Designing a nanobody against a TFIIB-type zinc ribbon-containing protein

The target is a TFIIB-type zinc ribbon-containing protein from the Bacteroidota/Chlorobiota group, or possibly one domain of it.

Target sequence: MNECKTERNDPYTNNKGTMKRFKDKGELLSHFYDYRIVACPKCSKPVDLQDLKVTCIHCGFNKEFKPVDSWYSLHPITVEIEDFLKISCCGHTLWAMNLEHLDFLERYVESDLRERAPNINKSLASRLPKWIKSKKNRSEILKGISRLRLRLNENNYKSKNTPS

Starting nanobody (VHH), 120 residues: QVQLQESGGGLVQPGGSLRLSCTASESLDDFQVVGWYRQISGKERELVARIHIWFGVIDYSDSVKGRFTITRDNTKNTVYLQMNSLKRGDTAVYYCNAYYLGPERTKEIWGQGTQVTVSS

Predicted structure:
């Protein structure tokens, strides 16, 4: 891409209006770590788990979780509390921690060109499962993401991290 | 139905090496976390090493850090524990543990265990 030019001066070498790009900027799990959207253990409605705490605005369930011996939000909570954003997809389970993670997956999957910057082998994008990276699964994955967003809306989910 | 099969245990002298294998009956991409625990005789099961499949985050217990390495081979649905500089205190039954990511429920799966004995 020529830096001295606006969009493009050579129209046959670039068709940016019809191509979606994903550039791996080295995002890590920690970039999405602020909260998890979980199914309330009592009423199954979507609520935020943040700072190892759940306070369900729908039914009043309240619990503070303790880390056992590993990642405080991943290991003990997976056994005791389920992520809300899970759906059968492509013979696998499509899963997202929260809205920002779901947005990341959507951007990756819908892109026509997926760029990788040097020295980011540990990024979230580089470590995605092969079935997520496969473009043959794009349509089914995007449908799964849309269904997950719909489930949140249908269950009156309100994120503490949603801008007012 | 989802199963884990360990192998690679045995008898080794102090300072020696072993590589444990844990082979899953499903694709590793369908697991959230896979790792190794051990049970030293008379003690409770303790974490040794684990890897989050999607995120690639690896944890080691302090007692094995720098000596043990966890790796994976997705083409073989296998997670490895390379154990170097083994000490008598590493003698234990080593268990593969994983969290299978089902669409409705995540399920904890344990292997049957493989004995590692460090003795002269």
């Amino acid at each position: 891409m020529n830096e001295c030019k606006t969009e493009r001066n050579d129209p046959y070498t670039n068709n940016k209006g019809t191509m979606k790009r994903f550039k791996d900027k080295g995002e890590l799990l920690s970039h999405f770590y602020d909260y998890r959207i979980v199914a309330c253990p009592k009423c199954s409605k979507p609520v935020d788990l943040q700072d190892l705490k759940v306070t369900c605005i729908h039914c009043g369930f309240n619990k503070e979780f303790k880390p056992v011996d590993s990642w405080y939000s991943l290991h003990p909570i997976t056994v005791e509390i389920e992520d809300f954003l899970k759906i059968s997809c492509c013979g696998h389970t499509l899963w997202a921690m929260n809205l920002e993670h779901l947005d990341f997956l959507e951007r990756y999957v819908e892109s026509d060109l997926r760029e990788r910057a040097p020295n980011i082998n540990k990024s979230l994008a580089s470590r995605l499962p092969k079935w997520i990276k496969s473009k043959k699964n794009r349509s089914e994955i995007l449908k799964g993401i849309s269904r997950l967003r719909l489930r949140l809306n249908e269950n009156n989910y309100k994120s503490k991290n949603t801008p007012s | 139905q989802v199963q884990l099969q360990e192998s690679g245990g045995g008898l080794v002298q102090p300072g020696g090496s072993l590589r444990l294998s844990c082979t899953a009956s499903e694709s590793l991409d369908d697991f959230q976390v896979v790792g190794w625990y051990r049970q030293i005789s008379g003690k409770e099961r303790e974490l040794v090493a684990r890897i989050h499949i999607w995120f690639g985050v690896i944890d080691y217990s302090d007692s094995v850090k720098g000596r043990f390495t966890i790796t994976r081979d997705n083409t073989k649905n296998t997670v490895y524990l390379q154990m170097n500089s083994l000490k008598r205190g590493d003698t234990a039954v080593y268990y593969c543990n994983a969290y299978y990511l089902g669409p409705e429920r995540t399920k904890e799966i344990w292997g049957q265990g493989t004995q590692v004995t460090v003795s002269s």

The target's site includes strand residues K86, H92, T93 and W95, loop residues E82 and P129, and helical residues L124 and I132. The binder meets it with its three binding loops, CDR1, CDR2 and CDR3. All structures and binding outcomes here are computed rather than measured, and may be mistaken.

1. Binder D59, in CDR2, rests against target W71. Is the variant with D to E at position 59 worse at binding than the starting design? Result: No, it is predicted to be equivalent. E59 hydrogen-bonds to target S70 instead, perhaps an even trade. The starting design stays.

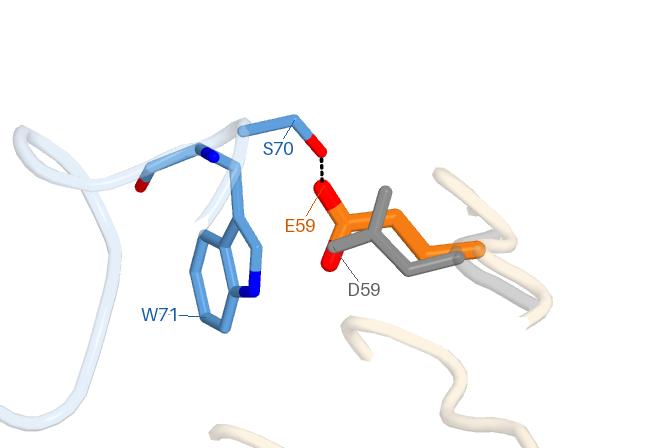
D to E at position 59 near target S70 and W71, with the old side chain gray, the new one orange and target residues blue. The close-ups each come from a single predicted structure, whose polar contacts are dashed; the text counts only contacts that most of the models share.

2. Binder V33, in CDR1, grazes target W71. In CDR3, Y99 touches target T78 and V79, while L101 touches target T93 and W95 and makes a backbone hydrogen bond to T93. Is combining V to A at position 33, Y to G at position 99 and L to Y at position 101 an improvement? Result: No, it is predicted to be a large step backward and is dropped. The binder cannot be placed reliably. Losing the Y99 ring may remove useful packing, but no mutation is isolated.

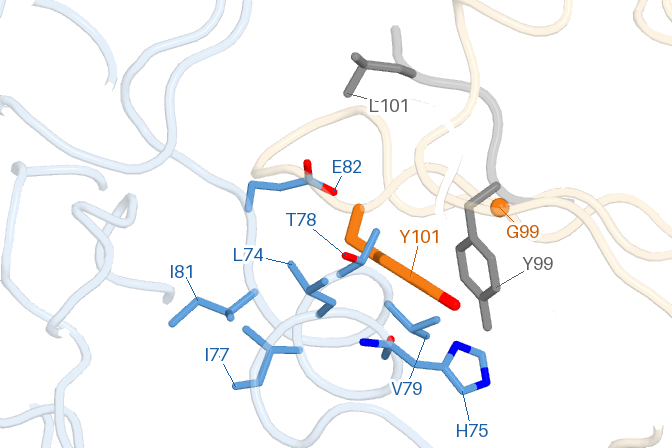
L to Y at position 101 and Y to G at position 99, overlaid on the earlier pose near target I77, T78 and V79.

3. Binder P103, in CDR3, lies against target S88. Does P to A at position 103 make a weaker or stronger partner? Result: Stronger, by prediction, and this becomes the best design so far. A103 touches target I87 and S88 and forms a backbone hydrogen bond to T93. Alanine has the backbone NH that proline lacks, which probably helps it pair with the target strand. Elsewhere, binder R50 gains a salt bridge to target D69, and binder F55 leaves target L124.

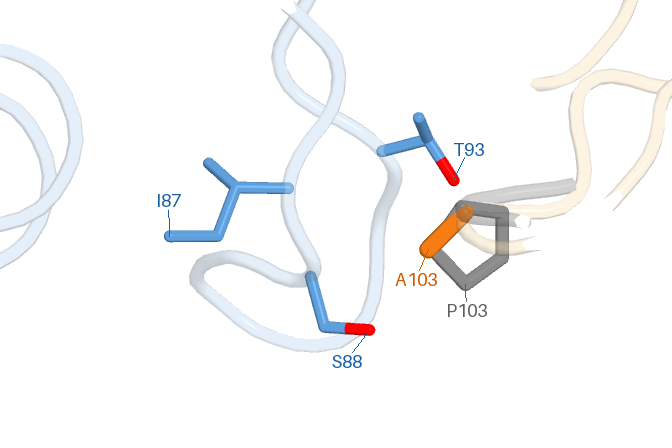
P to A at position 103, with target I87, S88 and T93.

4. In CDR2, binder H52 touches target W71 and L74, while V57 has no lasting partner. In CDR3, T106 hydrogen-bonds to target E82 and K86. How do H to L at position 52, V to F at position 57 and T to Y at position 106 affect complex formation? Result: They are predicted to leave it about the same and are not kept. L52 meets target L74 and W95, F57 meets target L29 and Y72, and Y106 lies along target E82, D83 and K86, hydrogen-bonding to D83. Losses may offset these gains, including the backbone bond from binder G102 to target K86.

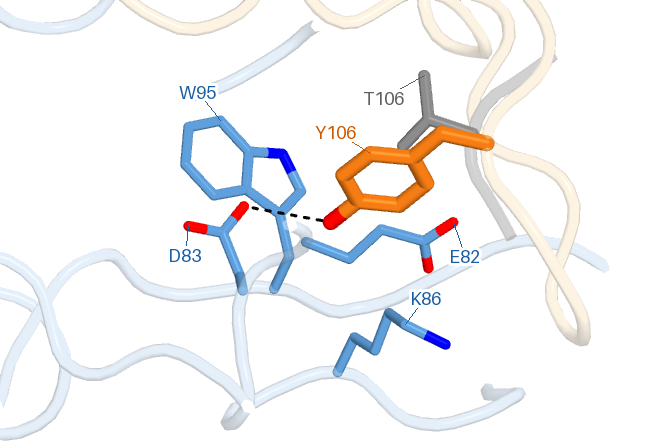
T to Y at position 106, with target E82, D83, K86 and W95.

5. In CDR2, binder F55 touches target L29, L74, W95 and M97, and the G56 backbone bonds to target R127. In CDR3, R105 grazes target E82 and K86. Is the variant with F to L at position 55, G to P at position 56 and R to K at position 105 worse at binding? Result: No, it is predicted to be better, and all three carry forward. L55 meets target Y33, P56 rests on target L124 and R127, and K105 lies against target E82. Proline may stiffen CDR2 while adding nonpolar contact, though its share is not isolated.

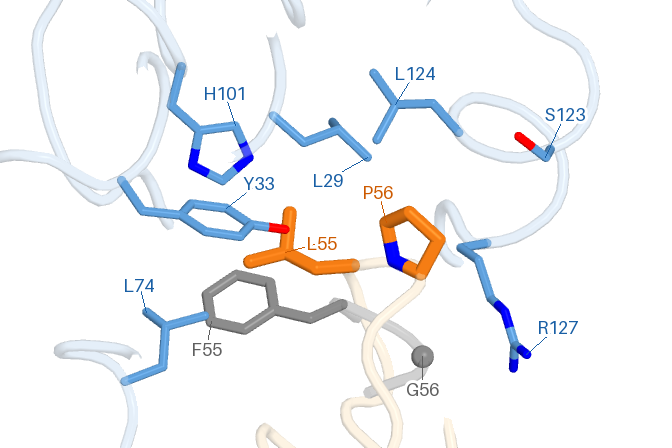
F to L at position 55 and G to P at position 56, with target L29, Y33, L124 and R127.

6. Binder D29, in CDR1, touches target P129 and hydrogen-bonds to the K130 backbone. Binder D59 now just brushes target H75. Is D to N at position 29 with D to S at position 59 an improvement? Result: No, predicted binding falls sharply, and neither is kept. N29 retains target P129 but loses the hydrogen bond, and S59 meets target W71. The binder shifts, and its W54 leaves target W131 and I132. Aspartate's charge may suit the backbone at the start of this target helix, although position 59 could also matter.

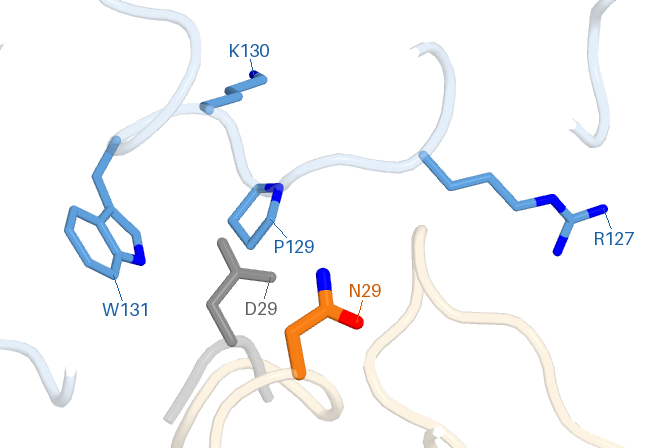
D to N at position 29, with target P129, K130 and W131.

7. Binder L55 touches target Y33, and binder K105 touches target E82. Do L to F at position 55 and K to P at position 105 make a weaker or stronger partner? Result: Weaker, as modelled, so both are dropped. F55 reaches target F32, W95, M97, H101 and L124, and P105 stays on target E82, but binder A103 leaves target I87 and S88. Proline may distort CDR3 enough to outweigh the ring's added contacts.

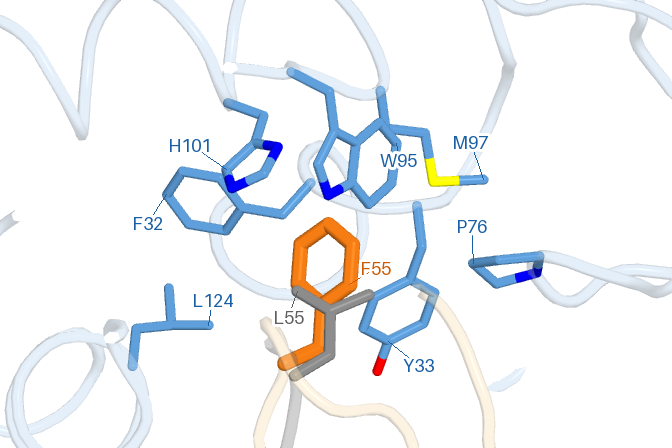
L to F at position 55, with target Y33, W95, M97 and H101.

8. Binder Q32, in CDR1, touches target W95, and binder P56 touches target L124 and R127. How do Q to K at position 32 and P to G at position 56 affect complex formation? Result: It is predicted to be disfavoured, and neither is kept. K32 bonds to the target T78 backbone and forms a salt bridge with target D83, but sits near positively charged target R36. G56 only skims target R127. Charge repulsion, lost proline packing or both may be responsible.

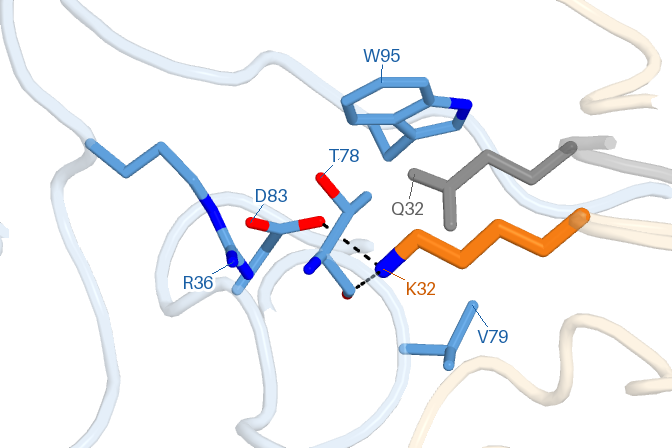
Q to K at position 32, with target R36, T78, D83 and W95.

9. Binder I53, in CDR2, grazes target R127. Binder A103 contacts target I87, S88 and T93, and K105 touches target E82. Is the variant with I to L at position 53, A to P at position 103 and K to G at position 105 worse at binding? Result: Yes, it is predicted to be far worse and is discarded. No dependable structure emerges. Restoring proline reverses the gain of variant 3, and the other mutations may add to the cost.

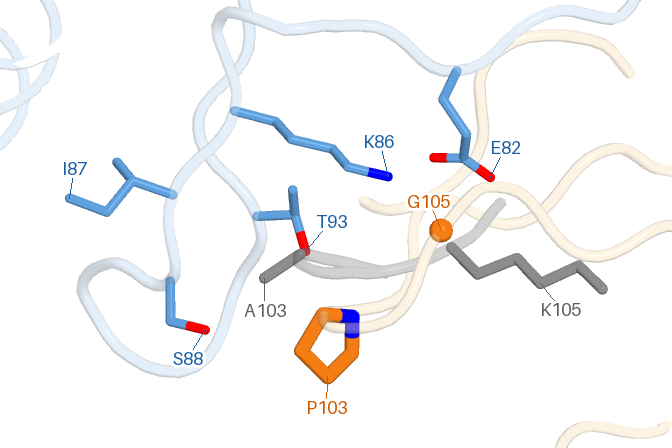
A to P at position 103 and K to G at position 105, with target E82, I87, S88 and T93.

10. Binder D59 brushes target H75, Y99 touches target V79, and A103 contacts target I87, S88 and T93. Is combining D to H at position 59, Y to I at position 99 and A to W at position 103 an improvement? Result: No, it is a large computed step backward and is dropped. The binder's placement is uncertain. Tryptophan may be too bulky beside the target strands, but the three effects cannot be separated.

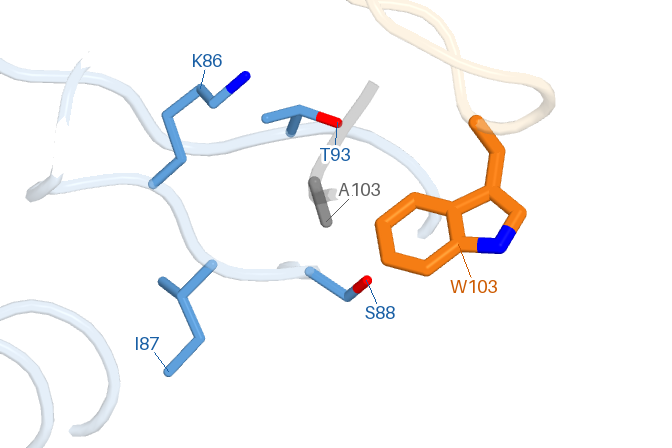
A to W at position 103, overlaid on the earlier pose near target K86, I87, S88 and T93.

11. Binder P56 rests on target L124 and R127, and binder Y99 on target V79. Do P to R at position 56 and Y to F at position 99 make a weaker or stronger partner? Result: Much weaker, by prediction, and neither is kept. Without a trustworthy pose, the cause is a guess: arginine might repel target R127, or the lost tyrosine hydroxyl might matter.

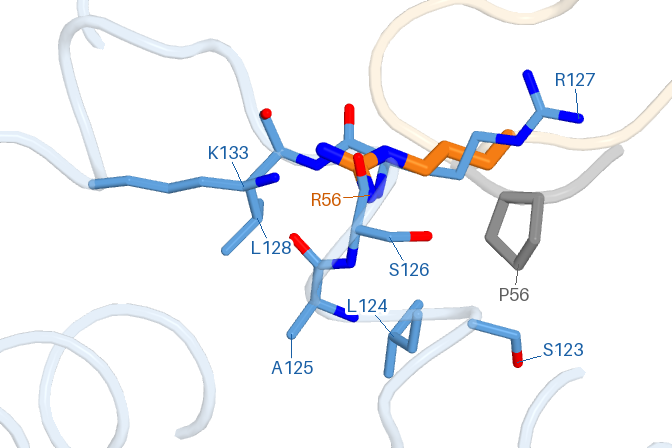
P to R at position 56, overlaid on the earlier pose near target L124, R127 and K133.

12. Binder I53 makes only glancing contact with target R127. How does I to E at position 53 affect complex formation? Result: It is predicted to be disfavoured, so isoleucine stays. E53 finds no stable partner, binder W54 leaves target W131 and I132, and binder D29 loses its bond to target K130. Isoleucine may help indirectly by holding these residues in place.

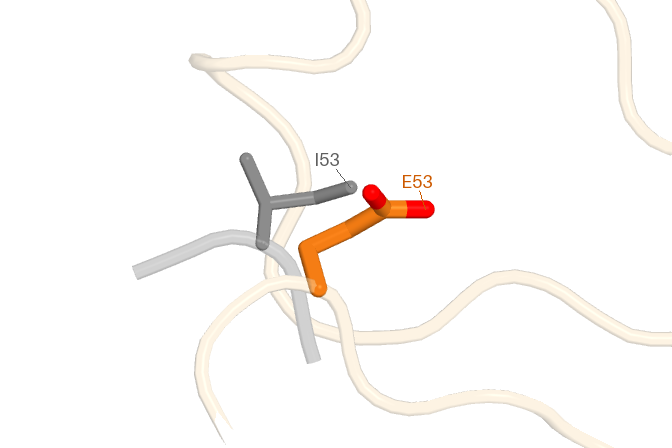
I to E at position 53, with no target residue close enough to draw.

13. Binder A103 touches target I87 and S88 and bonds to T93, while binder K105 touches target E82. Is the variant with A to P at position 103 and K to P at position 105 worse at binding? Result: Yes, it is expected to be far worse and is discarded. The pose moves. P105 keeps target E82, but P103 bonds to target K86 instead of T93, and binder L101 loses its packing against target T93. Two prolines probably bend CDR3 away from its fit along the strands.

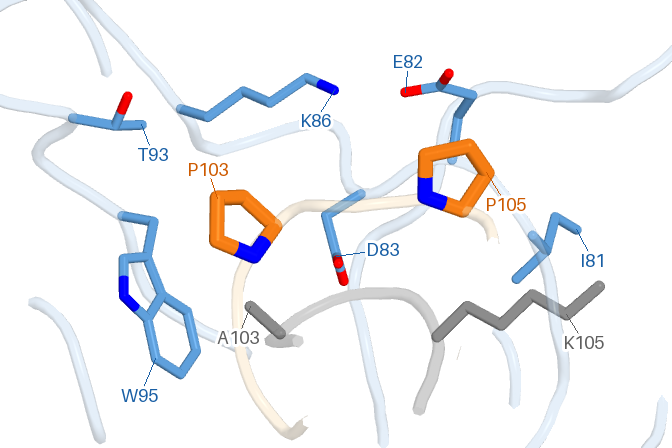
A to P at position 103 and K to P at position 105 near target E82, K86 and T93, with the old binder overlaid on the new pose.

14. Binder T106 hydrogen-bonds to target E82 through its backbone and to target K86 through its side chain. Is T to V at position 106 an improvement? Result: No, predicted binding drops steeply, so threonine stays. V106 keeps only the backbone bond, and binder P56 and A103 lose target R127 and I87, respectively. Valine resembles threonine in shape but lacks its hydroxyl, suggesting that this charged patch needs a polar partner.

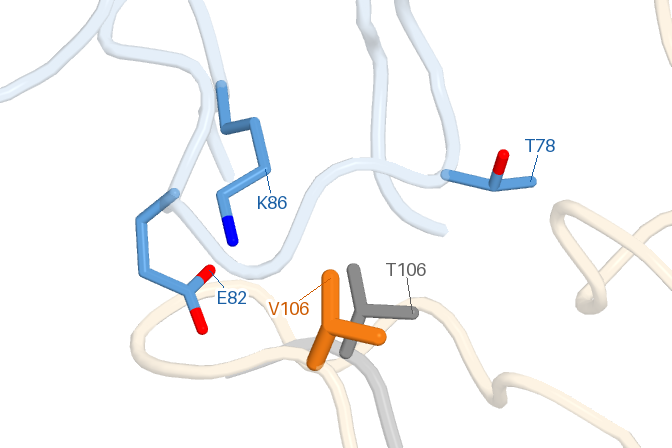
T to V at position 106, with target T78, E82 and K86.

15. Binder V57 now touches target Y33, and binder T106 bonds to target E82 and K86. Do V to F at position 57 and T to Y at position 106 make a weaker or stronger partner? Result: Stronger, as modelled, and both join the best design so far. In a shifted pose, F57 reaches target Y33, H75 and I77. Y106 keeps the backbone bond, lies along target E82, D83 and K86, and hydrogen-bonds to D83. The rings plausibly add packing while preserving a hydroxyl at position 106. Variant 4 includes this pair without a gain, so its L52 or its different residues at 55, 56 and 105 may matter.

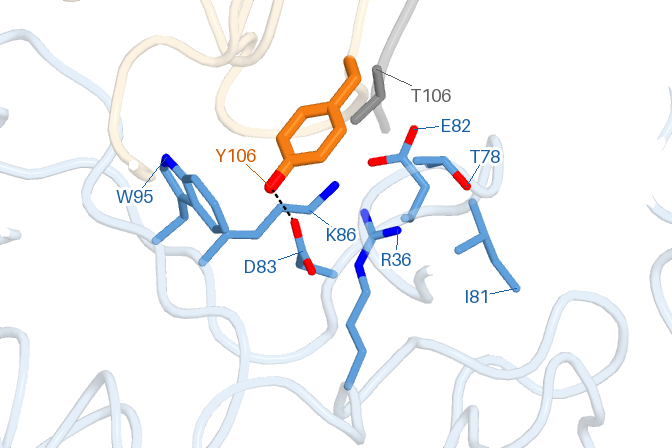
T to Y at position 106, with target R36, E82, D83 and K86.

16. Binder D30, in CDR1, hydrogen-bonds to target H92. How does D to Y at position 30 affect complex formation? Result: It is predicted to be strongly disfavoured, so aspartate stays. No reliable arrangement of the complex is found. A bulky, neutral ring probably cannot reproduce the short carboxylate's bond to histidine.

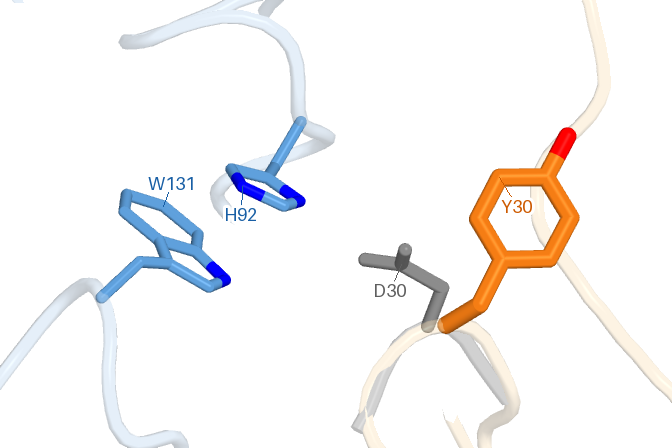
D to Y at position 30, overlaid on the earlier pose near target H92 and W131.

The best design overall is variant 15, predicted to bind far better than the start. It carries L55, P56, F57, A103, K105 and Y106.

Final sequence: QVQLQESGGGLVQPGGSLRLSCTASESLDDFQVVGWYRQISGKERELVARIHIWLPFIDYSDSVKGRFTITRDNTKNTVYLQMNSLKRGDTAVYYCNAYYLGAEKYKEIWGQGTQVTVSS

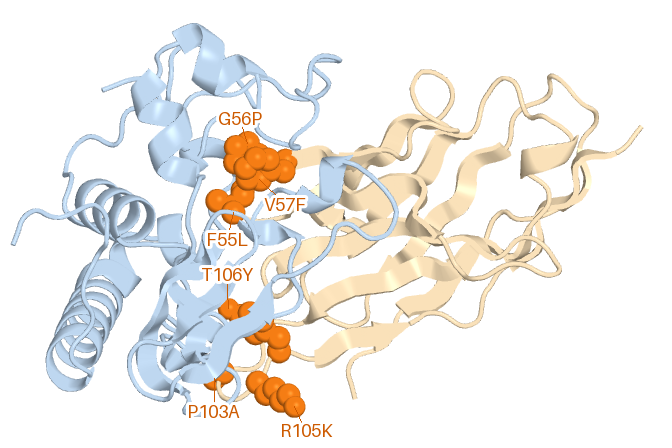
The final complex, with the target pale blue, the binder pale orange and side chains that differ from the start as orange spheres.

In CDR1, the predictions favour short acidic residues: D29 at the target K130 backbone and D30 at target H92. In CDR2, they favour a nonpolar surface, with W54 against target W95, P129, W131 and I132, L55 against target I77 and W95, P56 against target F22 and L124, and F57 against target Y33, H75 and I77. Binder I53 seems to support this surface. Most of these preferences come from combined mutations, and that for W54 rests on contacts alone.

In CDR3, the predictions favour a backbone that can hydrogen-bond to target T93, K86 and E82, with small alanine at 103 and a hydroxyl-bearing side chain at 106. Binder Y99, which ends up bonded to target E80, also looks worth keeping. The predictions argue against proline at binder position 103, valine at 106, glutamate at 53 and tyrosine at 30. Less certainly, they discourage bulk at 103, proline at 105 and new positive charges beside target R36 or R127.